# A nanobody against Mucorales kynurenine formamidase, swap by swap

Target sequence: MDITTHTFGAVDNPFKALDIYTPRTSTERTPLLVFIHGGAWRSEDKADHADLAEDLARKGFTVAAINYRLSLHEVPDQPPSVQHPAHIVDSLEAVEFLYRNPGRYDPSRIYLVGHSAGAHIAMMLVLDPTFKASYVRGIVGADGIYDIPLLVKTFPGYMDFIGQAFGLDKTKYLEASPVSKRASPIPPVLIVQSLEDTLIDVAQANAMANHLKSLNADVRLDTSVNGDHYEMLKTPEFVNLVTEFVREKERNC

Starting nanobody (VHH): QVQLQESGGGLVQAGGSLKLSCTASGLTIKYYNMGWFRQIARKKREFVASITGFRGDTNYLDSVKGRFIISRDDAKNTLYLQMNSLKPEDTAVYYCAAAKPFLSSTIVESYDYWGQGTQVTVSS

A model of the two together, with the target as the first chain:
Amino acid sequence: MDITTHTFGAVDNPFKALDIYTPRTSTERTPLLVFIHGGAWRSEDKADHADLAEDLARKGFTVAAINYRLSLHEVPDQPPSVQHPAHIVDSLEAVEFLYRNPGRYDPSRIYLVGHSAGAHIAMMLVLDPTFKASYVRGIVGADGIYDIPLLVKTFPGYMDFIGQAFGLDKTKYLEASPVSKRASPIPPVLIVQSLEDTLIDVAQANAMANHLKSLNADVRLDTSVNGDHYEMLKTPEFVNLVTEFVREKERNC
Amino acid sequence: QVQLQESGGGLVQAGGSLKLSCTASGLTIKYYNMGWFRQIARKKREFVASITGFRGDTNYLDSVKGRFIISRDDAKNTLYLQMNSLKPEDTAVYYCAAAKPFLSSTIVESYDYWGQGTQVTVSS
Repeated sequence: MDITTHTFGAVDNPFKALDIYTPRTSTERTPLLVFIHGGAWRSEDKADHADLAEDLARKGFTVAAINYRLSLHEVPDQPPSVQHPAHIVDSLEAVEFLYRNPGRYDPSRIYLVGHSAGAHIAMMLVLDPTFKASYVRGIVGADGIYDIPLLVKTFPGYMDFIGQAFGLDKTKYLEASPVSKRASPIPPVLIVQSLEDTLIDVAQANAMANHLKSLNADVRLDTSVNGDHYEMLKTPEFVNLVTEFVREKERNC
Repeated sequence: QVQLQESGGGLVQAGGSLKLSCTASGLTIKYYNMGWFRQIARKKREFVASITGFRGDTNYLDSVKGRFIISRDDAKNTLYLQMNSLKPEDTAVYYCAAAKPFLSSTIVESYDYWGQGTQVTVSS
């Protein structure tokens, strides 16, 4: 398996970089999976998820794990300079880099896999006309955030990271949420939610699935994967579910 | 099931040093805000030090800053607290704890998982 690192923006910016995991079996016809990490828009790195990327690559996919700029306090008591929609803009730039500069994969067969805050980003990339990556073939959201007003109503303490990423004006939270977006066409969507996740509950997955169904999208909600918020990514069941989804959609083309 | 197990407590003379360890099972400490708290008899648990998930940003109680060093070894799934220049006022039961990284790393209510505690006694 070959692992390579690429920059897709400023040469020395570690937040505009991605890793590509290319198994020896990959060809120009191999699907590309793009993993978009979570971390409340203020934490995590592509390298933190190398094990998942390798597990998916062992299923016969080329896998990219991307970074994006994080909402970090550069000055205490001041809002971060990086806030929504910068995370989505950078992720779009990364996916467009992969689309325009293919390695051993088929750029017409790109799937997004987003976890937590990364699921928010992934869904925005296919549902918001402003950011829509029209070449994306399918999307997986895992234990994701999709309805920000619902999230902060359910967990008021999450305003700590939501305010950091999106600002304090709550009237803007719905328009920043995939559940308010209506781009067309919508690629097939798999929503995965562990019922054991103590951080993000099933209400987020239900809200996203219901919205997509109301748009007559091809959507499946799966709650069979076990584990808490991060442990669910390490399960064979999650890797197998993603693999099954991609292979099914590739066969039906 | 999550288990946090502290070790390294004991009796030490004022001005001395101890190093506490906390080994975790059932969770990967890199993903969590990890903290040390202490409880002096008849008082509430007090925040001592924390290290955030992933990035590893550290925070300290003002009275231990410069004397105590929190660190973690991700490969061993082990949290440490190096305690230097110990004072009789540092005498307490010390607890290892874990919180999800979305929550505050310095507030006891943010911590869902707790060890059994280890006694540190500093003699004058």

The target is kynurenine formamidase from Mucorales. Residues are numbered sequentially along each chain, not by an antibody scheme. All structures here are computed, and every verdict on binding is a prediction from a modelled interface, not a measurement.

## The site

The site spans loops and helices of the target. It combines nonpolar and aromatic residues (A40, L72, Y158, F161, L199, I200, Y230) with several acidic ones (E44, D48, D228, E231).

In the starting binder's CDR1, K30 forms a salt bridge with target D48, Y31 lies against target Y230 and K234, and Y32 hydrogen-bonds to target E231. In CDR2, F54 rests on target E44, D48 and Y230, and R55 on target L72. In CDR3, K100 meets target T198 and L199, and P101 meets target Y230. Binder F102 nestles among target G39, A40, F161, L199 and H229, with a backbone hydrogen bond to R42.

## Round 1: G26->T

The predicted effect of G26->T on binding is neutral. This CDR1 glycine only grazes target E231, and threonine makes no lasting contact. The position appears peripheral enough to accept a small side chain. The starting sequence remains the working design.

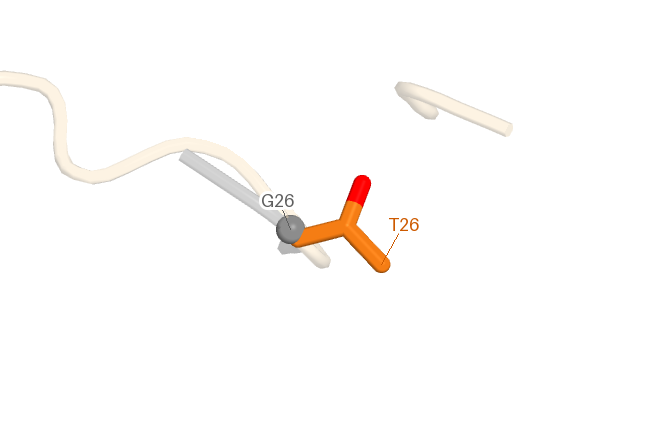
G26->T, with no target residue near enough to draw; close-ups show old side chains in gray, new ones in orange and target residues in blue. Throughout, dashed lines are the polar contacts of just the one model drawn; the text goes by what most predictions agree on, which may be fewer bonds.

## Round 2: F54->K and P101->Q

Here is the call for F54->K with P101->Q: predicted binding is sharply down. Both original residues offer nonpolar surface to target Y230, and flexible, polar replacements plausibly cover that ring less well. The variant cannot be placed reliably, so its contacts are unknown, and neither swap can be singled out. Both are dropped.

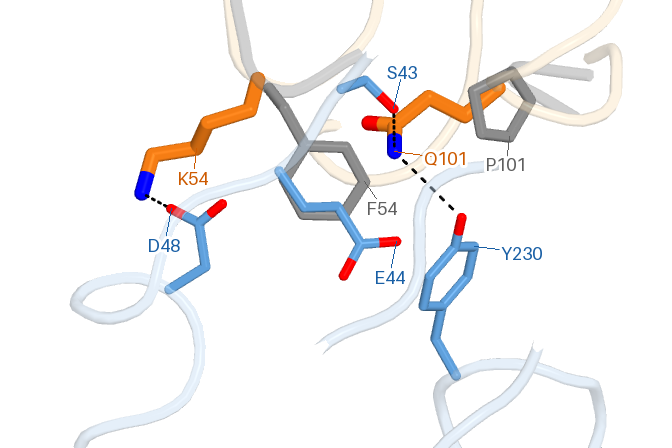
F54->K and P101->Q, with target S43, E44, D48 and Y230.

## Round 3: F54->E

The F54->E variant shows greatly reduced binding in the model and is set aside. No dependable pose emerges, but chemistry suggests a double penalty: glutamate removes the ring that meets target Y230 and brings negative charge toward target E44 and D48.

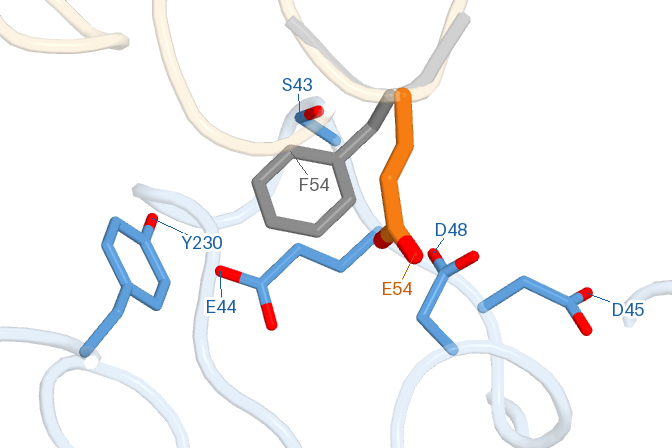
F54->E laid onto the earlier design's pose, with target S43, E44, D45, D48 and Y230.

## Round 4: Y31->G

Following Y31->G, the target is expected to be bound worse than by the working design. Glycine has no side chain to set against target Y230 and K234, and it may also loosen CDR1. Both explanations are inferences, since the variant's position is uncertain. Y31 stays.

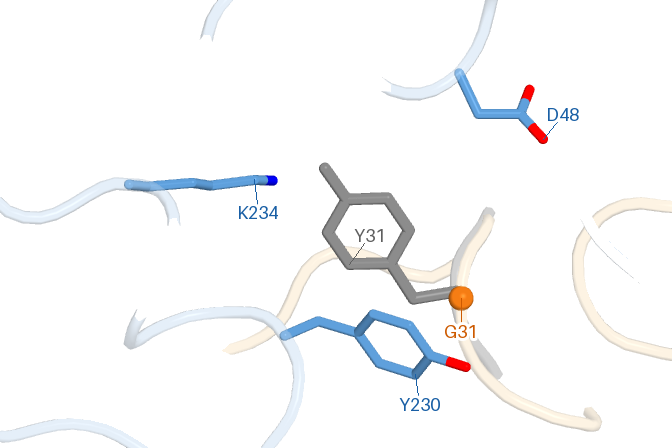
Y31->G, with target D48, Y230 and K234.

## Round 5: K30->R and K100->F

For the K30->R, K100->F variant, the prediction is that it binds the target far worse. Arginine retains the charge that pairs with target D48, though in a different shape. Phenylalanine cannot reproduce the lysine's hydrogen bond to target T198 and removes a positive charge near target D228. Without a trustworthy pose or separate swaps, the loss cannot be apportioned. Both lysines stay.

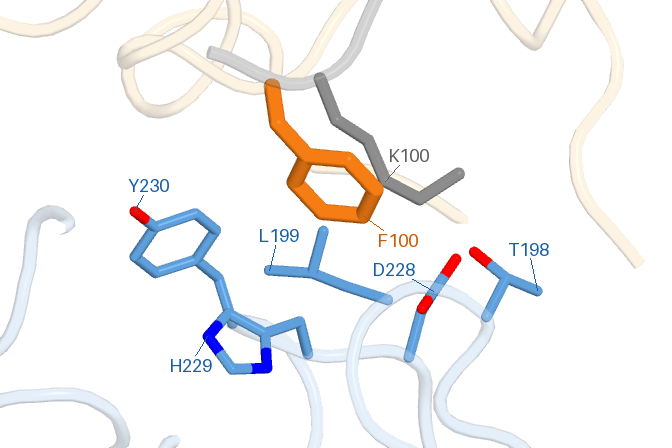
K100->F, with target T198, L199, D228, H229 and Y230.

## Round 6: Y31->M and F54->W

The computed effect of Y31->M with F54->W is detrimental to binding. Both original rings lean on target Y230. Methionine gives up a flat surface, while tryptophan may be too broad for the space beside target E44 and D48. The new arrangement is unresolved, so either swap could be responsible, and neither is kept.

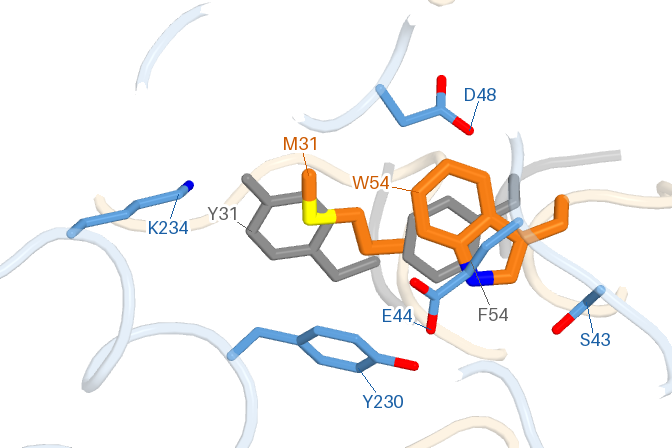
F54->W and Y31->M, with target S43, E44, D48, Y230 and K234.

## Round 7: R55->S and P101->W

The call for R55->S with P101->W is that modelled binding is far down. Serine is probably too short to reach target L72 as arginine does. Tryptophan replaces the compact proline beside target Y230 and could crowd CDR3. No clear pose distinguishes these possibilities, and the working design is unchanged.

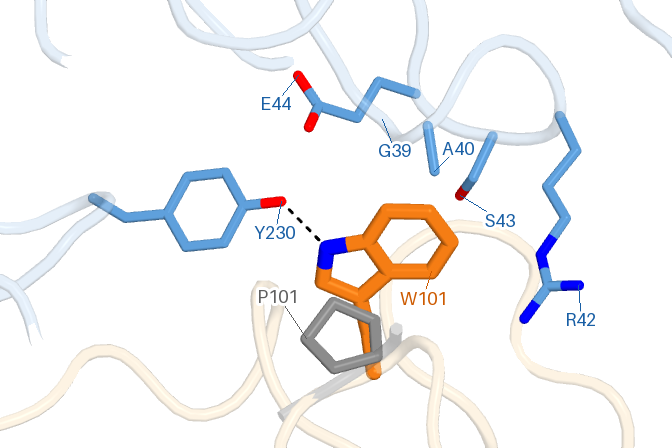
P101->W, with target G39, A40, R42, S43, E44 and Y230.

## Round 8: F54->Y and F102->N

The F54->Y, F102->N variant shows much weaker predicted binding. Binder F102 occupies a largely nonpolar pocket that includes target A40, F161 and L199, where a small, polar asparagine seems a poor match. Tyrosine meanwhile adds a hydroxyl near target E44 and D48. The model settles on no firm placement, and the pair is discarded.

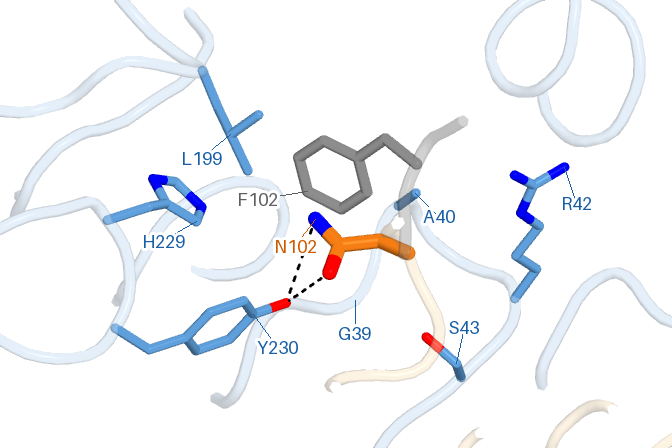
F102->N, with target G39, A40, R42, S43, L199, H229 and Y230.

## Round 9: F54->Y

Following F54->Y alone, the target is predicted to be bound less well than by the working design, so F54 stays. The pose is uncertain, but the added hydroxyl may lack room or shed water without gaining a partner. The loss is smaller than in round 8, which implies that F102->N does harm of its own there.

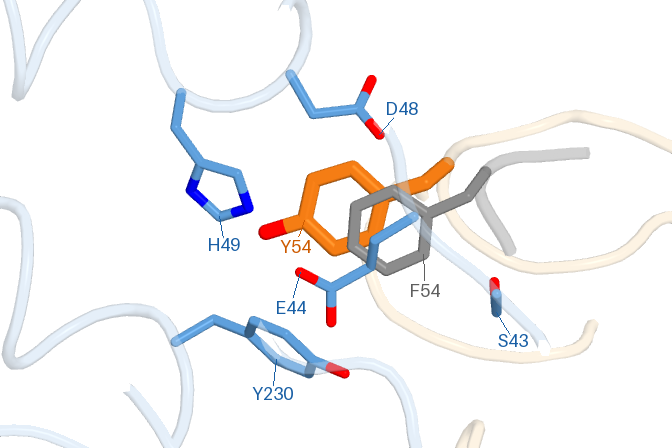
F54->Y, with target S43, E44, D48, H49 and Y230.

## Round 10: Y32->Q and F54->H

The Y32->Q, F54->H variant is expected to bind the target far worse. Glutamine can form hydrogen bonds but may not reach target E231 as tyrosine does. Histidine offers target Y230 a smaller, more polar ring than phenylalanine. The new contacts cannot be read with confidence, and both swaps are rejected.

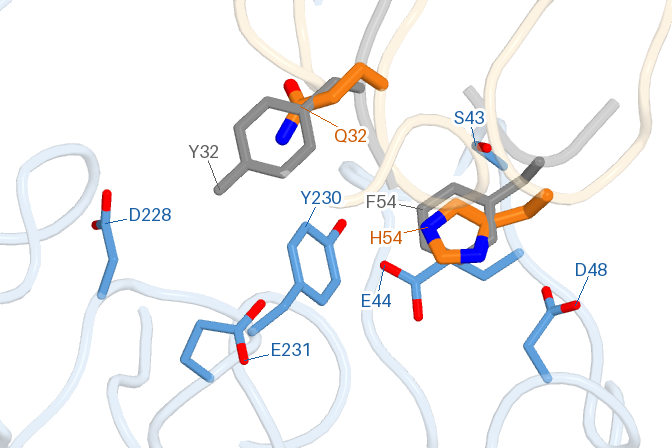
F54->H and Y32->Q, with target S43, E44, D48, D228, Y230 and E231.

## Round 11: Y31->T and L103->I

The modelled effect of Y31->T with L103->I on binding is neutral. Threonine keeps the contact with target Y230 but not K234. In CDR3, isoleucine settles against target Y158, which leucine only brushes. Elsewhere, binder K100 loses its hydrogen bond to target T198, and binder P101 its contact with target Y230.

Gains and losses may cancel. Set beside round 4, this suggests that position 31 benefits from a side chain reaching target Y230, though not necessarily an aromatic one. Neither swap is carried forward.

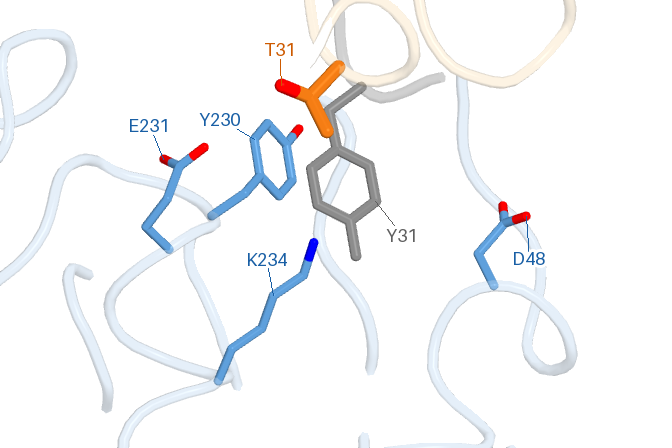
Y31->T, with target D48, Y230, E231 and K234.

## Round 12: K30->G and F54->L

Here is the call for K30->G with F54->L: computed binding is steeply down. Glycine cannot form the salt bridge with target D48, and leucine, although hydrophobic, has no flat face for target Y230. Either loss could matter, and no reliable complex is available to inspect. The working design stands.

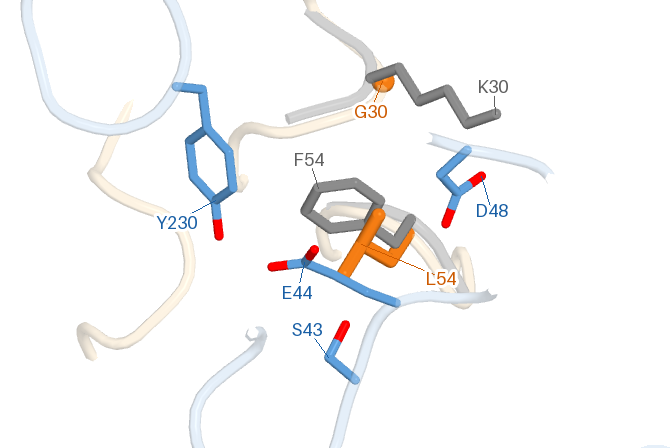
F54->L and K30->G laid onto the earlier design's pose, with target S43, E44, D48 and Y230.

## Round 13: L27->V and Y113->G

The L27->V, Y113->G variant shows improved predicted binding. L27 in CDR1 only skims target E231, as Y113 in CDR3 does target D228, and neither replacement holds a contact. The gains appear elsewhere: binder Y31 now rests against target E231, and binder K100 hydrogen-bonds to the backbone of target T198.

Trimming the periphery may let the loops seat differently, although the share of each swap is unknown. Both enter the working design.

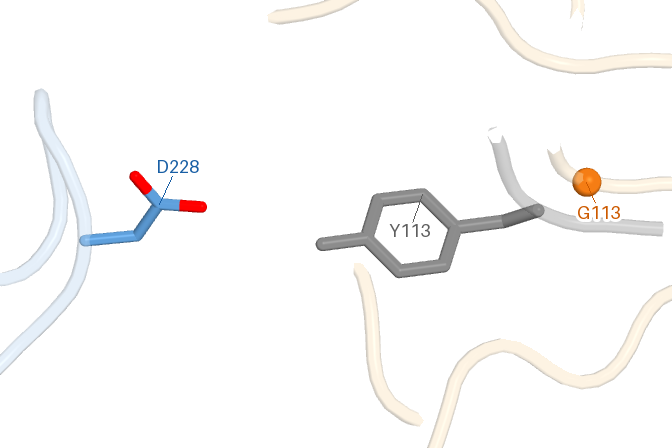
Y113->G, with target D228.

## Round 14: D112->A

Following D112->A, the target is expected to be bound far better than by the working design. Neither aspartate nor alanine at this CDR3 position has a persistent target contact, so contacts do not explain the gain. Removing a negative charge might ease repulsion from the acidic site, or alter the loop's preferred shape. A112 is carried forward with V27 and G113.

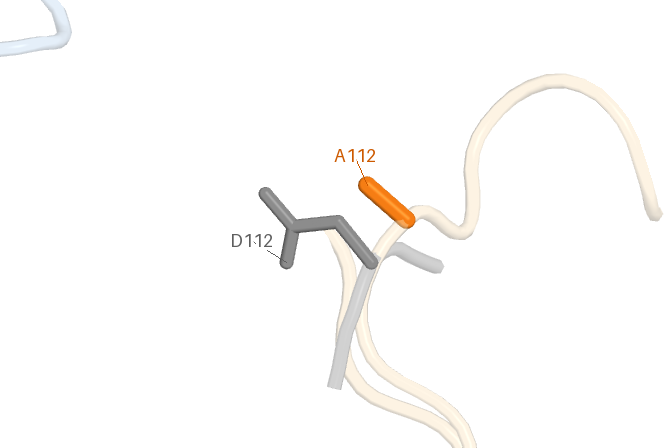
D112->A, with no target residue close enough to be shown.

## Round 15: Y32->Q and F54->V

For the Y32->Q, F54->V variant, the prediction is much poorer binding. In the current working design, Y32 makes only glancing contact with target D228, while F54 still lies against target E44, D48 and Y230. A short, branched valine probably cannot span that surface, but the pose is undetermined and glutamine may contribute to the loss. Neither is adopted.

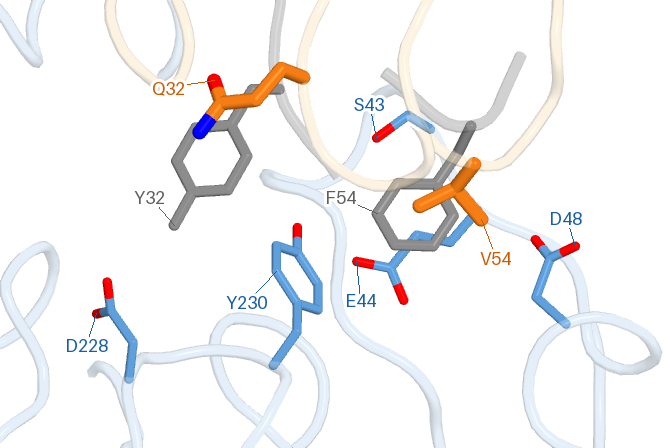
F54->V and Y32->Q, with target S43, E44, D48, D228 and Y230.

## Round 16: G26->T and P101->I

The predicted effect of G26->T with P101->I on binding is favorable. Position 26 has no stable target contact before or after. P101 by now has a backbone hydrogen bond to target R42 and touches target L199; isoleucine keeps only the hydrogen bond, so these contacts do not account for the gain.

Replacing proline may relax the backbone next to binder F102. The neutral result for G26->T in round 1 points toward P101->I, though that comparison comes from a different background. Both swaps are kept.

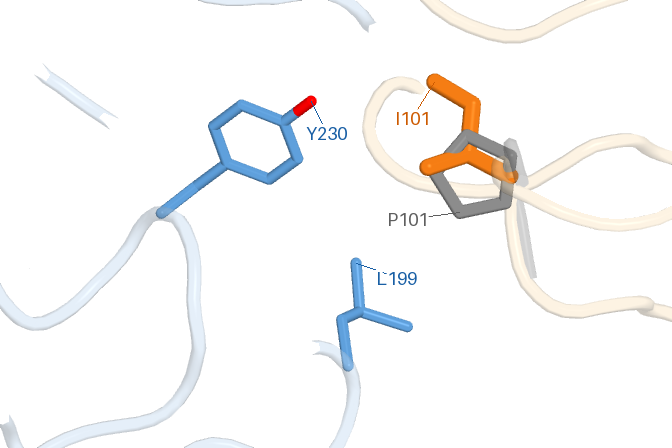
P101->I, with target L199 and Y230.

## The resulting design

The best design overall carries G26->T, L27->V, P101->I, D112->A and Y113->G. It is predicted to bind far better than the start, and its interface is modelled with confidence.

Final sequence: QVQLQESGGGLVQAGGSLKLSCTASTVTIKYYNMGWFRQIARKKREFVASITGFRGDTNYLDSVKGRFIISRDDAKNTLYLQMNSLKPEDTAVYYCAAAKIFLSSTIVESYAGWGQGTQVTVSS

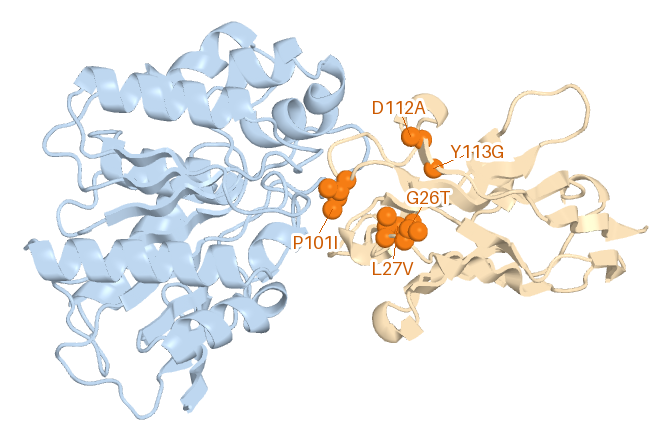
The whole final complex, with the target in pale blue, the binder in pale orange and side chains that differ from the start as orange spheres.

## What this target wants from a binder

The predictions favor phenylalanine at binder positions 54 and 102. F54 covers target E44, D48 and Y230. Every variant replacing it fares worse, although only glutamate and tyrosine are tested alone. F102 finishes among target A40, Y158, F161, L199, I200 and H229, a setting suited to a large nonpolar ring.

Around them, the favored design keeps lysine at 30 for target D48, lysine at 100 for the backbone of target T198, and a side chain at 31 that reaches target Y230. Binder R55 lies against target S43 and L72, and the aliphatic L103 against target G157 and Y158. Binder G53 and I101 add backbone hydrogen bonds to target S43 and R42, respectively.

The predicted gains come with alanine in place of aspartate at 112, smaller residues at 27 and 113 together, and isoleucine at 101 alongside threonine at 26. The predictions argue against negative charge or even an added hydroxyl at 54, asparagine at 102 and glycine at 31. On the weaker evidence of paired swaps, they also discourage replacing either lysine or putting glutamine or tryptophan at 101.